# Designing an antibody against a Fusobacterium YcaO protein

A lysine on a loop of the target, next to a tyrosine, is the most distinctive residue of this site: a long, positively charged side chain that invites both packing and a salt bridge. The target is a YcaO domain-containing protein from Fusobacterium, possibly just one domain of it, and the binder is an antibody Fv. All structures and binding effects here are computed, not measured.

Target sequence: MEEQSILNYCIKNFLKNYNTQPRFKASVDSKYIEVELFFSQGDLNPISVGFCSNYNSLNEGYCTAAINAFKNLDSSLLP

Starting binder: VH: EVQLVESGGSVVQPGRALRLSCAASGITLSSGPNYWVRQAPGKGLEWLGYINKGGDDTYYADSVKGRFTISRDNSKNTLYLQMNSLRIEDTAVYYCAKEVYDEDDPDDYDIVWGQGTTVTVSS VL: QSVLTQPRSVSGSPGQSVTISCTGTSSKKNLLQLVSWYQQHPGKAPKFMIYDVSERPSGVPDRFSGSKSGNTASLIISGLQAEDEADYYCSSKLTRDHTVFGGGTQLTVL

Predicted starting complex, target first:
Amino acid sequence: MEEQSILNYCIKNFLKNYNTQPRFKASVDSKYIEVELFFSQGDLNPISVGFCSNYNSLNEGYCTAAINAFKNLDSSLLP
Amino acid sequence: EVQLVESGGSVVQPGRALRLSCAASGITLSSGPNYWVRQAPGKGLEWLGYINKGGDDTYYADSVKGRFTISRDNSKNTLYLQMNSLRIEDTAVYYCAKEVYDEDDPDDYDIVWGQGTTVTVSS
Amino acid sequence: QSVLTQPRSVSGSPGQSVTISCTGTSSKKNLLQLVSWYQQHPGKAPKFMIYDVSERPSGVPDRFSGSKSGNTASLIISGLQAEDEADYYCSSKLTRDHTVFGGGTQLTVL
Repeated sequence: MEEQSILNYCIKNFLKNYNTQPRFKASVDSKYIEVELFFSQGDLNPISVGFCSNYNSLNEGYCTAAINAFKNLDSSLLP
Repeated sequence: EVQLVESGGSVVQPGRALRLSCAASGITLSSGPNYWVRQAPGKGLEWLGYINKGGDDTYYADSVKGRFTISRDNSKNTLYLQMNSLRIEDTAVYYCAKEVYDEDDPDDYDIVWGQGTTVTVSS
Repeated sequence: QSVLTQPRSVSGSPGQSVTISCTGTSSKKNLLQLVSWYQQHPGKAPKFMIYDVSERPSGVPDRFSGSKSGNTASLIISGLQAEDEADYYCSSKLTRDHTVFGGGTQLTVL
């Protein structure tokens, strides 16, 4: 899946640049999938938030929202 | 026909409490998130808060946090705004709004608003 | 505490096009991910006109359009009609449960 490949790239770049694995929290309470991005498991505040409103499956929507969270944090994390 | 009708607005003194209601017909409030928005006379729209689809998570603007509480009674299909410690600056028309979304029809997205109920806080 | 800035007023003549801007105060976060626009005639509830930057709800004429460039979203109204005279608000969803409004723009049709 194209979105998963882009997400994996962003995760690897995040790890390289910040020396930690990103943590995600997702929500689907409305038409929008929201993904919050955190530096570590214990943080109360996200460092970025991404949304997706147009998706064919929840997995696609989750990946896209996560990619958008990385883009909003630092667009150089994307391919 | 989807309709939201606010009620409970009145003239009250500062420091008093008031509860607003928003009764829905033609749609189920728990099918998605609900909002409260107000508009002071001659001023712009101010988002006040949110209750999620499940009814178990709420969020409030800083201007009302700690004084206002949003709740929903799904058996009555009614949204509430409990307003405590009212101030003169809370004088406004209060609107409820609901996201209307069908996952099977992406062109069928809307935000439906009530016509508002007026709260006047004066001594 | 509006993080979205709109001009106080704009004007245009019937048949012309006008643009109403909505600018975020910080480019570090994309404050304009999910931009909506509302129309409000005097004494009436707001009407939902544009969502997701550029999408129209059913029943909104296609002479209303939206766009975004950089840290500014725009509502474009072409073929101005007298009934377009109203207040217009942008909004942005910051999180699923936190939305903010711009200060509003009064459109006058001359």

Heavy and light chain residues carry the prefixes H: and L:, and target residues have none. Numbering runs sequentially along each chain, without an antibody scheme.

At the start, that lysine, K31, lies against H:Y101 and H:Y109 and pairs with L:D52, while L:L34 and L:K93 pack on Y32 and F51. Each design is built on the baseline, the best design so far, and compared with it.

## 1. L:Y51N

The framework residue L:Y51 only grazes K31 and Y32. With asparagine there, computed binding goes down. The model finds no reliable pose, and the tyrosine's faint contacts do little to explain the loss.

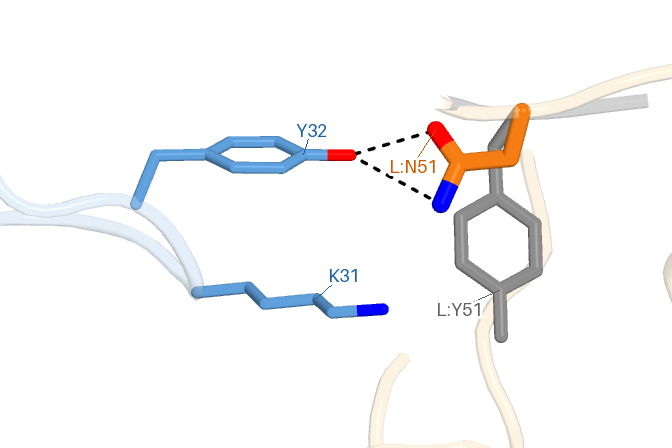
L:Y51N beside K31 and Y32, with the old side chain gray, the new one orange and target residues blue. These views use one predicted model apiece and draw its polar contacts as dashes; the text goes by what most predictions agree on, which may be fewer bonds.

## 2. L:D52G

In CDR-L2, L:D52 forms a salt bridge with K31, hydrogen-bonds to Y32 and S53, and packs on Y32. Glycine is predicted to diminish binding. It merely brushes Y32, and although H:P106 and L:Y51 gain contacts with K31, these apparently cannot replace the carboxylate.

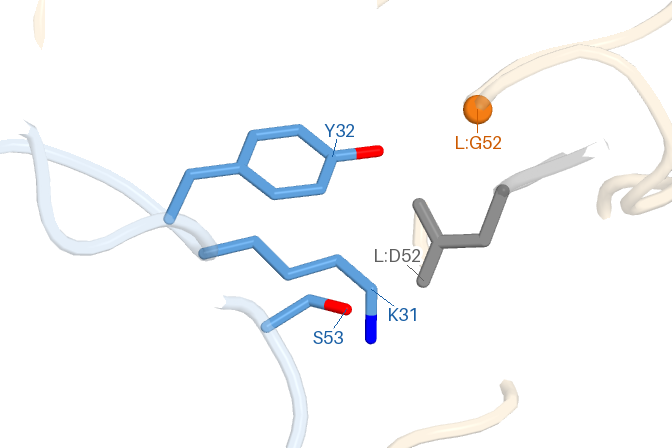
L:D52G with K31, Y32 and S53.

## 3. H:N52H/L:Q33K/L:D52E

H:N52 lightly touches D29. L:Q33 hydrogen-bonds to N72 and the backbone of V49 and F51, and L:D52 holds K31. The modelled interface deteriorates sharply, leaving no dependable pose. Lysine cannot accept hydrogen bonds as glutamine does, and glutamate may overshoot the aspartate's position, but the effects cannot be separated.

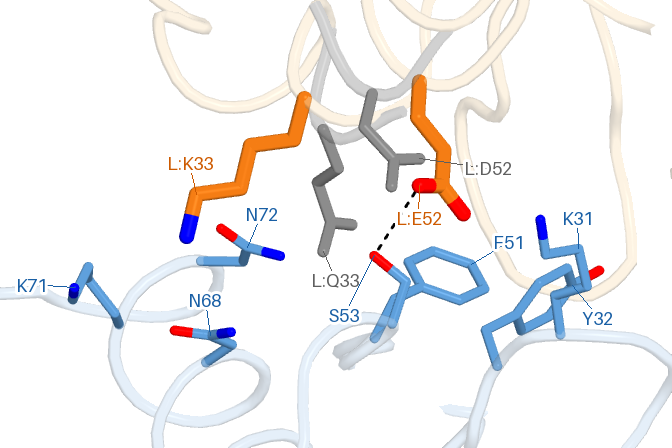
L:Q33K and L:D52E near K31, Y32, F51, S53 and N72.

## 4. H:P106L

H:P106, in CDR-H3, has no stable contact with the target. The leucine design is predicted to bind better and becomes the baseline. H:L106 packs on K31 and Y55, and its backbone hydrogen-bonds to K31, while L:R96 loses a bond to S27. Leucine's greater reach probably helps it cover the lysine's hydrocarbon stem and the tyrosine ring.

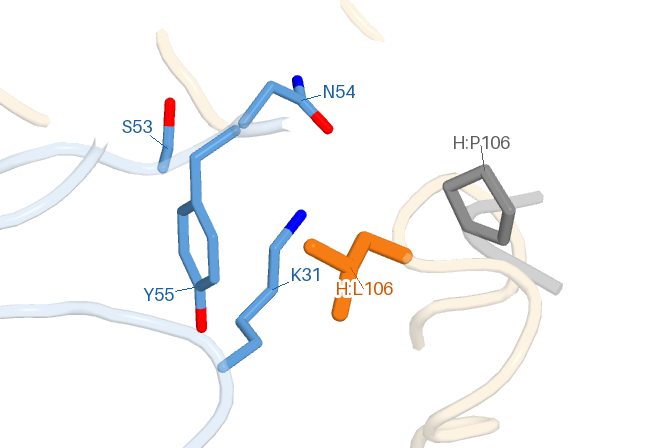
H:P106L with K31, S53, N54 and Y55.

## 5. H:Y101F/L:N30S/L:L34E

H:Y101 packs on S30 and K31, L:N30 skims V49 and N72, and L:L34 rests on Y32 and F51. This combination scores far below the baseline and cannot be placed with confidence. A charged glutamate against aromatic rings is a plausible cause, though it is not tested alone.

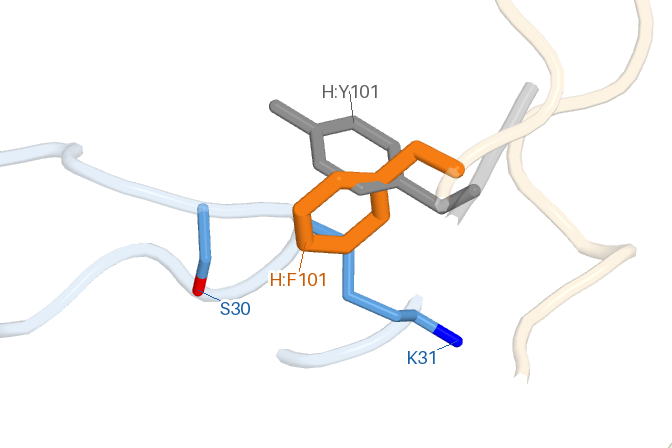
H:Y101F near S30 and K31, with the variant overlaid on the earlier pose.

## 6. H:G32Y

H:G32, in CDR-H1, makes only glancing contact with D29. Tyrosine makes computed binding go down. The ring finds no lasting partner, and the hydrogen bonds from H:E99 to S30 and from H:L106 to K31 disappear, suggesting that its bulk unsettles nearby loops.

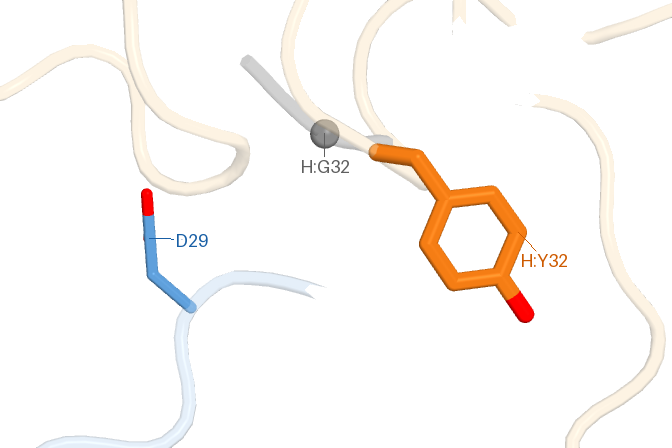
H:G32Y beside D29.

## 7. L:R96S

In the baseline, L:R96 of CDR-L3 packs on E34 and bonds to it through the backbone. Serine leaves predicted binding about the same. It keeps those contacts and adds a hydrogen bond to E34, so the arginine's charge seems dispensable here. The baseline keeps arginine.

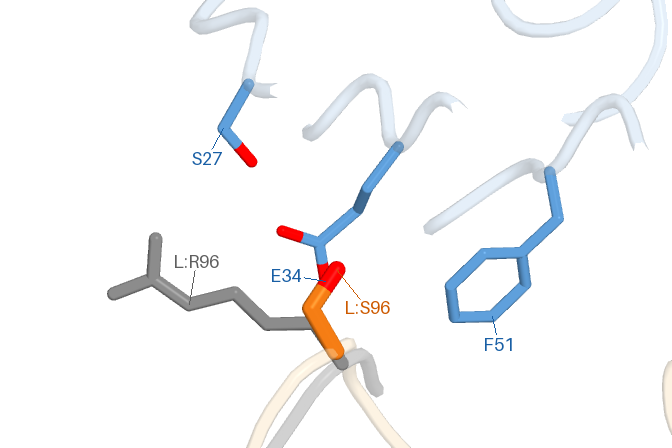
L:R96S with S27, E34 and F51.

## 8. L:T95W/L:D97K

L:T95 barely reaches E34, V49 and F51, and L:D97 has no consistent partner. The modelled interface improves greatly, and both mutations are carried forward.

L:W95 lies across P46, I47, S48 and V49. L:K97 forms salt bridges with D29 and E34 and a hydrogen bond to S27. The backbone of L:R96 now bonds to E36, while the heavy chain loses hydrogen bonds to D29 and S30. A broad ring covering the strand and a positive charge replacing a negative one near acidic residues could both contribute.

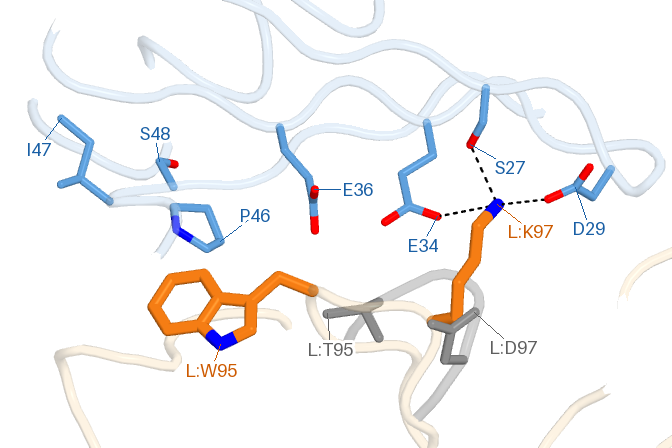
L:T95W and L:D97K with S27, D29, E34 and P46 to S48.

## 9. H:L106M

H:L106 packs on K31 and Y55, with a backbone bond to K31. With methionine, computed binding is essentially unchanged. The new residue only grazes K31, so the contacts do not explain the tie. Leucine stays.

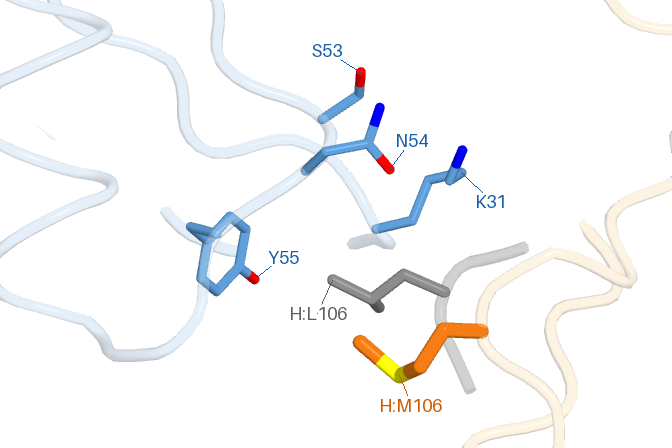
H:L106M with K31, S53, N54 and Y55.

## 10. H:E99N/L:W95Y

H:E99 is in faint contact with S30 and K31, while L:W95 covers P46 to V49. The pair is predicted to bind much worse, and no convincing pose emerges. Tyrosine may be too small to cover that stretch, but losing an acid near K31 could also matter.

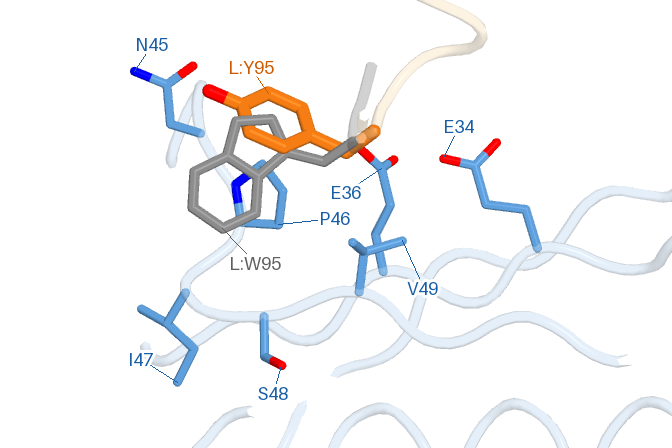
L:W95Y near E34, E36 and N45 to V49.

## 11. L:Y51I

L:Y51 still just brushes K31 and Y32. Computed binding goes down steeply with isoleucine. It makes no lasting target contact, and neighbouring L:D52 loses its salt bridge to K31 and hydrogen bond to Y32, although L:E55 now pairs with K31. Since polar asparagine and nonpolar isoleucine both do worse, the tyrosine ring may help position its neighbours.

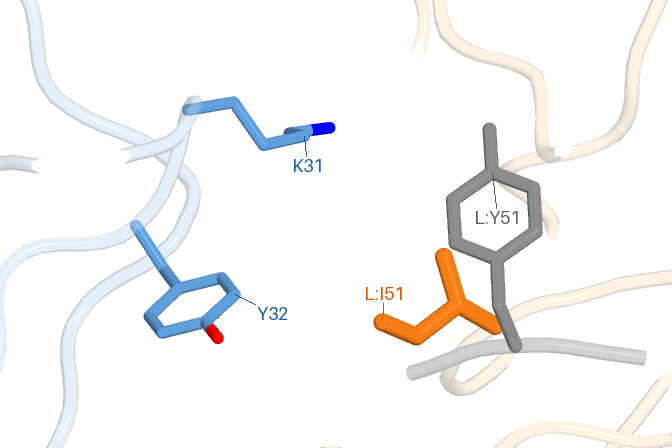
L:Y51I beside K31 and Y32.

## 12. H:E99M/L:N30Q/L:K97H

H:E99 skims S30 and K31, L:N30 skims N72, and L:K97 bonds to S27 and bridges D29 and E34. The design scores below the baseline. H:M99 packs on S30 and L:Q30 remains peripheral. L:H97 keeps the bond to S27 and packs along S27 to D29, but forms no salt bridge. Histidine is mostly neutral, so lost charge pairing is a likely contributor.

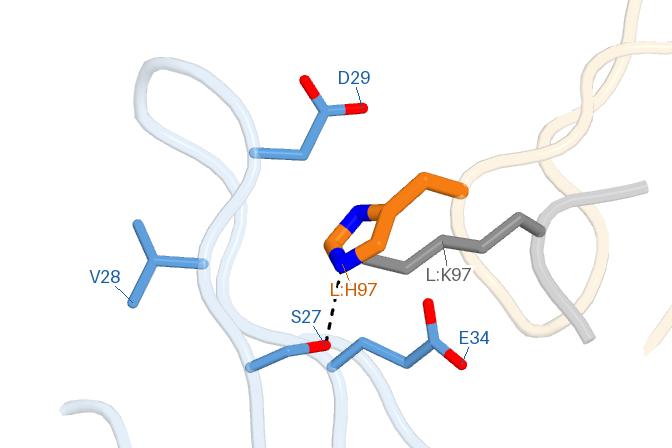
L:K97H with S27, V28, D29 and E34.

## 13. H:P33S/H:N52S/H:Y109N

H:P33 packs on D29 and S30, H:N52 on D29, and H:Y109 on K31 and Y32. The modelled interface deteriorates markedly. H:S33 hydrogen-bonds to D29, H:S52 hardly touches it, and H:N109 hydrogen-bonds to Y32. Further hydrogen bonds appear elsewhere, yet they seem a poor exchange for the lost packing around this loop.

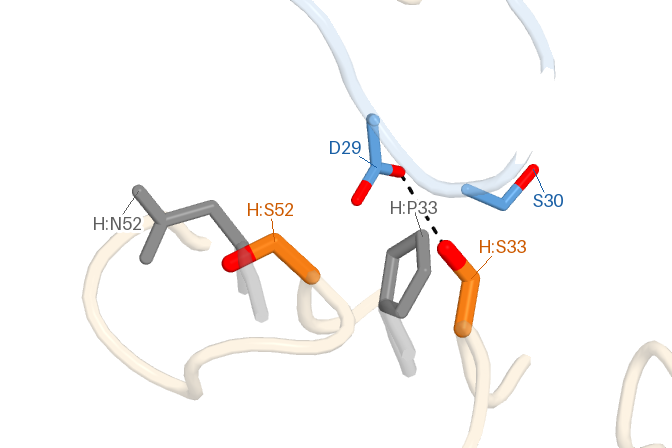
H:P33S and H:N52S with D29 and S30.

## 14. L:D52L/L:R96K

L:D52 engages K31, Y32 and S53. L:R96 bonds to N45 and, through its backbone, to E36, and packs on P46. Together the mutations are predicted to diminish binding severely, with no trustworthy pose. Leucine, like glycine, cannot form the salt bridge and is the likelier cause, since position 96 tolerated serine in an earlier baseline.

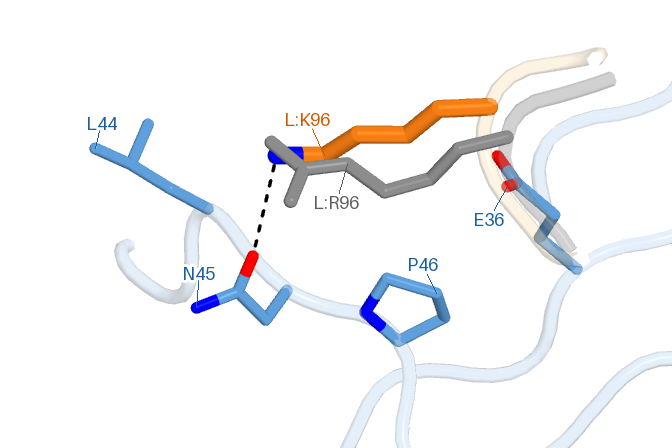
L:R96K near E36, L44, N45 and P46.

## 15. H:K53D/L:L34R/L:D52G

H:K53 grazes D29, L:L34 packs on Y32 and F51, and L:D52 pairs with K31. Computed binding falls a long way, and the pose is uncertain. L:D52G is already unfavorable alone. An acid near D29 and an arginine near K31 may add repulsion between like charges.

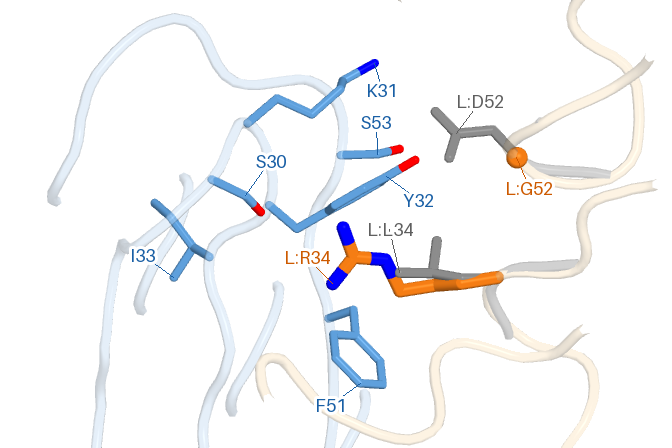
L:L34R and L:D52G near K31, Y32, F51 and S53, with the variant overlaid on the earlier pose.

## 16. L:K28N/L:K29Y/L:N30G

In CDR-L1, L:K28 and L:K29 have no regular target contact, and L:N30 barely reaches N72. These mutations are predicted to boost binding, and all enter the baseline.

L:N28 hydrogen-bonds to the backbone of I47, packs on I47 and S48, and pairs backbone to backbone with V49. L:Y29 and L:G30 touch the target only lightly. The loop appears to settle along the strand's edge, perhaps helped by glycine's flexibility, though no mutation is isolated.

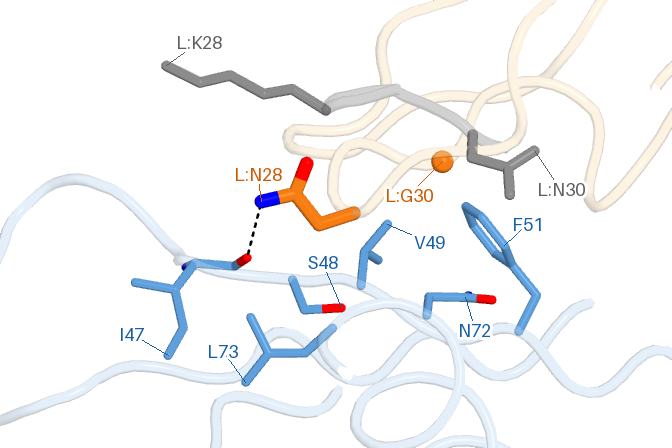
L:K28N and L:N30G near I47 to V49, F51 and N72, with the old binder overlaid on the new pose.

## 17. H:E99Q/H:L106F/H:Y109W

H:E99 now hydrogen-bonds to S30, H:L106 contacts K31 and Y55, and H:Y109 packs on K31 and Y32. The design scores well below the baseline and lacks a credible pose. Larger rings may crowd K31 just as a nearby negative charge is removed.

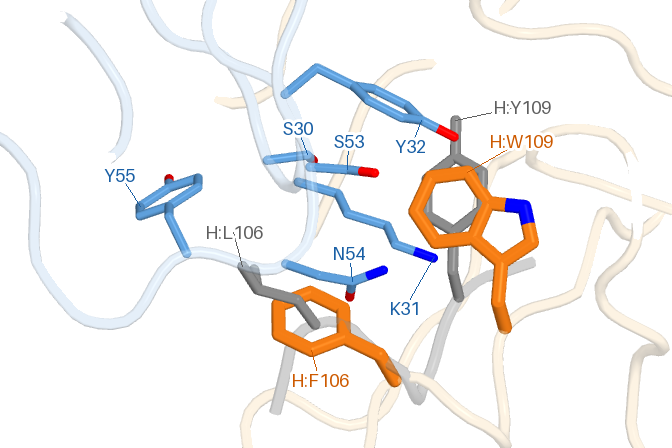
H:Y109W and H:L106F near S30 to Y32 and S53 to Y55.

## 18. L:L34V/L:L94Y/L:R96Y

L:L34 packs on Y32 and F51, L:L94 brushes E34 and F51, and L:R96 bonds to E36 and N45. This design is predicted to bind far worse. L:V34 keeps its partners, L:Y94 grazes F51, and L:Y96 packs on E36, N45 and P46, still bonding to N45. However, L:N28 loses its bond to I47, and L:W95 loses I47 and S48. The added bulk may pull both loops off the strand.

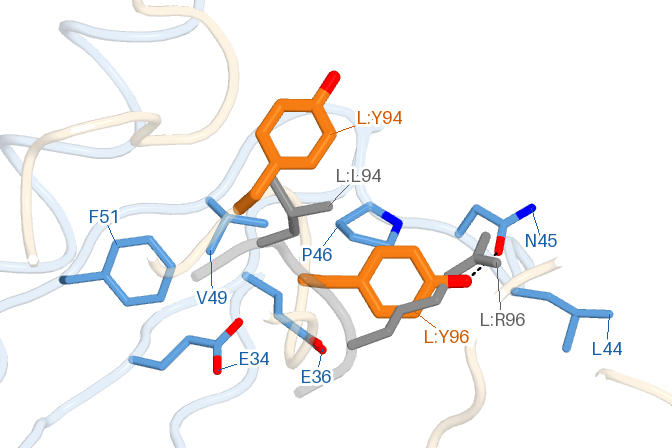
L:R96Y and L:L94Y with E34, E36, N45, P46, V49 and F51.

## What this target wants

The best design is design 16, carrying H:P106L/L:K28N/L:K29Y/L:N30G/L:T95W/L:D97K. It has a confidently modelled interface and is predicted to bind far better than the start.

Final binder: VH: EVQLVESGGSVVQPGRALRLSCAASGITLSSGPNYWVRQAPGKGLEWLGYINKGGDDTYYADSVKGRFTISRDNSKNTLYLQMNSLRIEDTAVYYCAKEVYDEDDLDDYDIVWGQGTTVTVSS VL: QSVLTQPRSVSGSPGQSVTISCTGTSSNYGLLQLVSWYQQHPGKAPKFMIYDVSERPSGVPDRFSGSKSGNTASLIISGLQAEDEADYYCSSKLWRKHTVFGGGTQLTVL

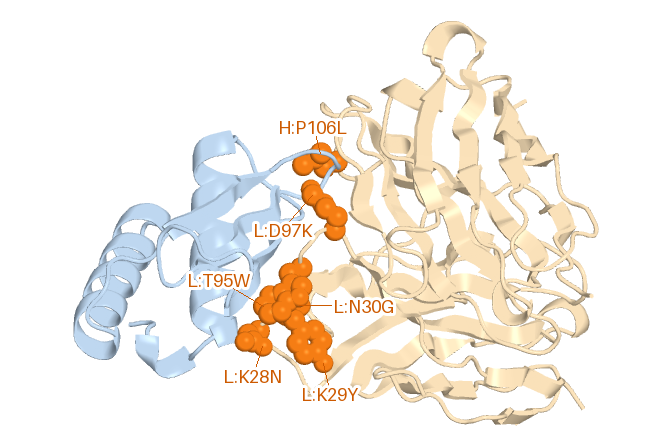
The final complex, with the target pale blue, the binder pale orange and side chains that differ from the start as orange spheres.

Around K31 and Y32, the predictions favor aspartate at L:52, tyrosine beside it at L:51, and leucine or methionine at H:106. The best design also retains H:Y101 and H:Y109 against the lysine, L:L34 and L:K93 against Y32 and F51, and L:Q33 bonding to V49 and N72.

From P46 to V49, they favor a broad tryptophan at L:95 and an asparagine at L:28 that bonds to the target's backbone. Near the acidic D29 and E34, they favor lysine at L:97. These preferences come from mutations made in groups, so the individual shares are uncertain.

The predictions argue against removing the carboxylate at L:52, replacing L:Y51 despite its faint contacts, and putting a bulky ring at H:32. More tentatively, they disfavor charge at L:34, extra rings around K31 or beside L:W95, and trading the heavy chain's packing for small polar side chains.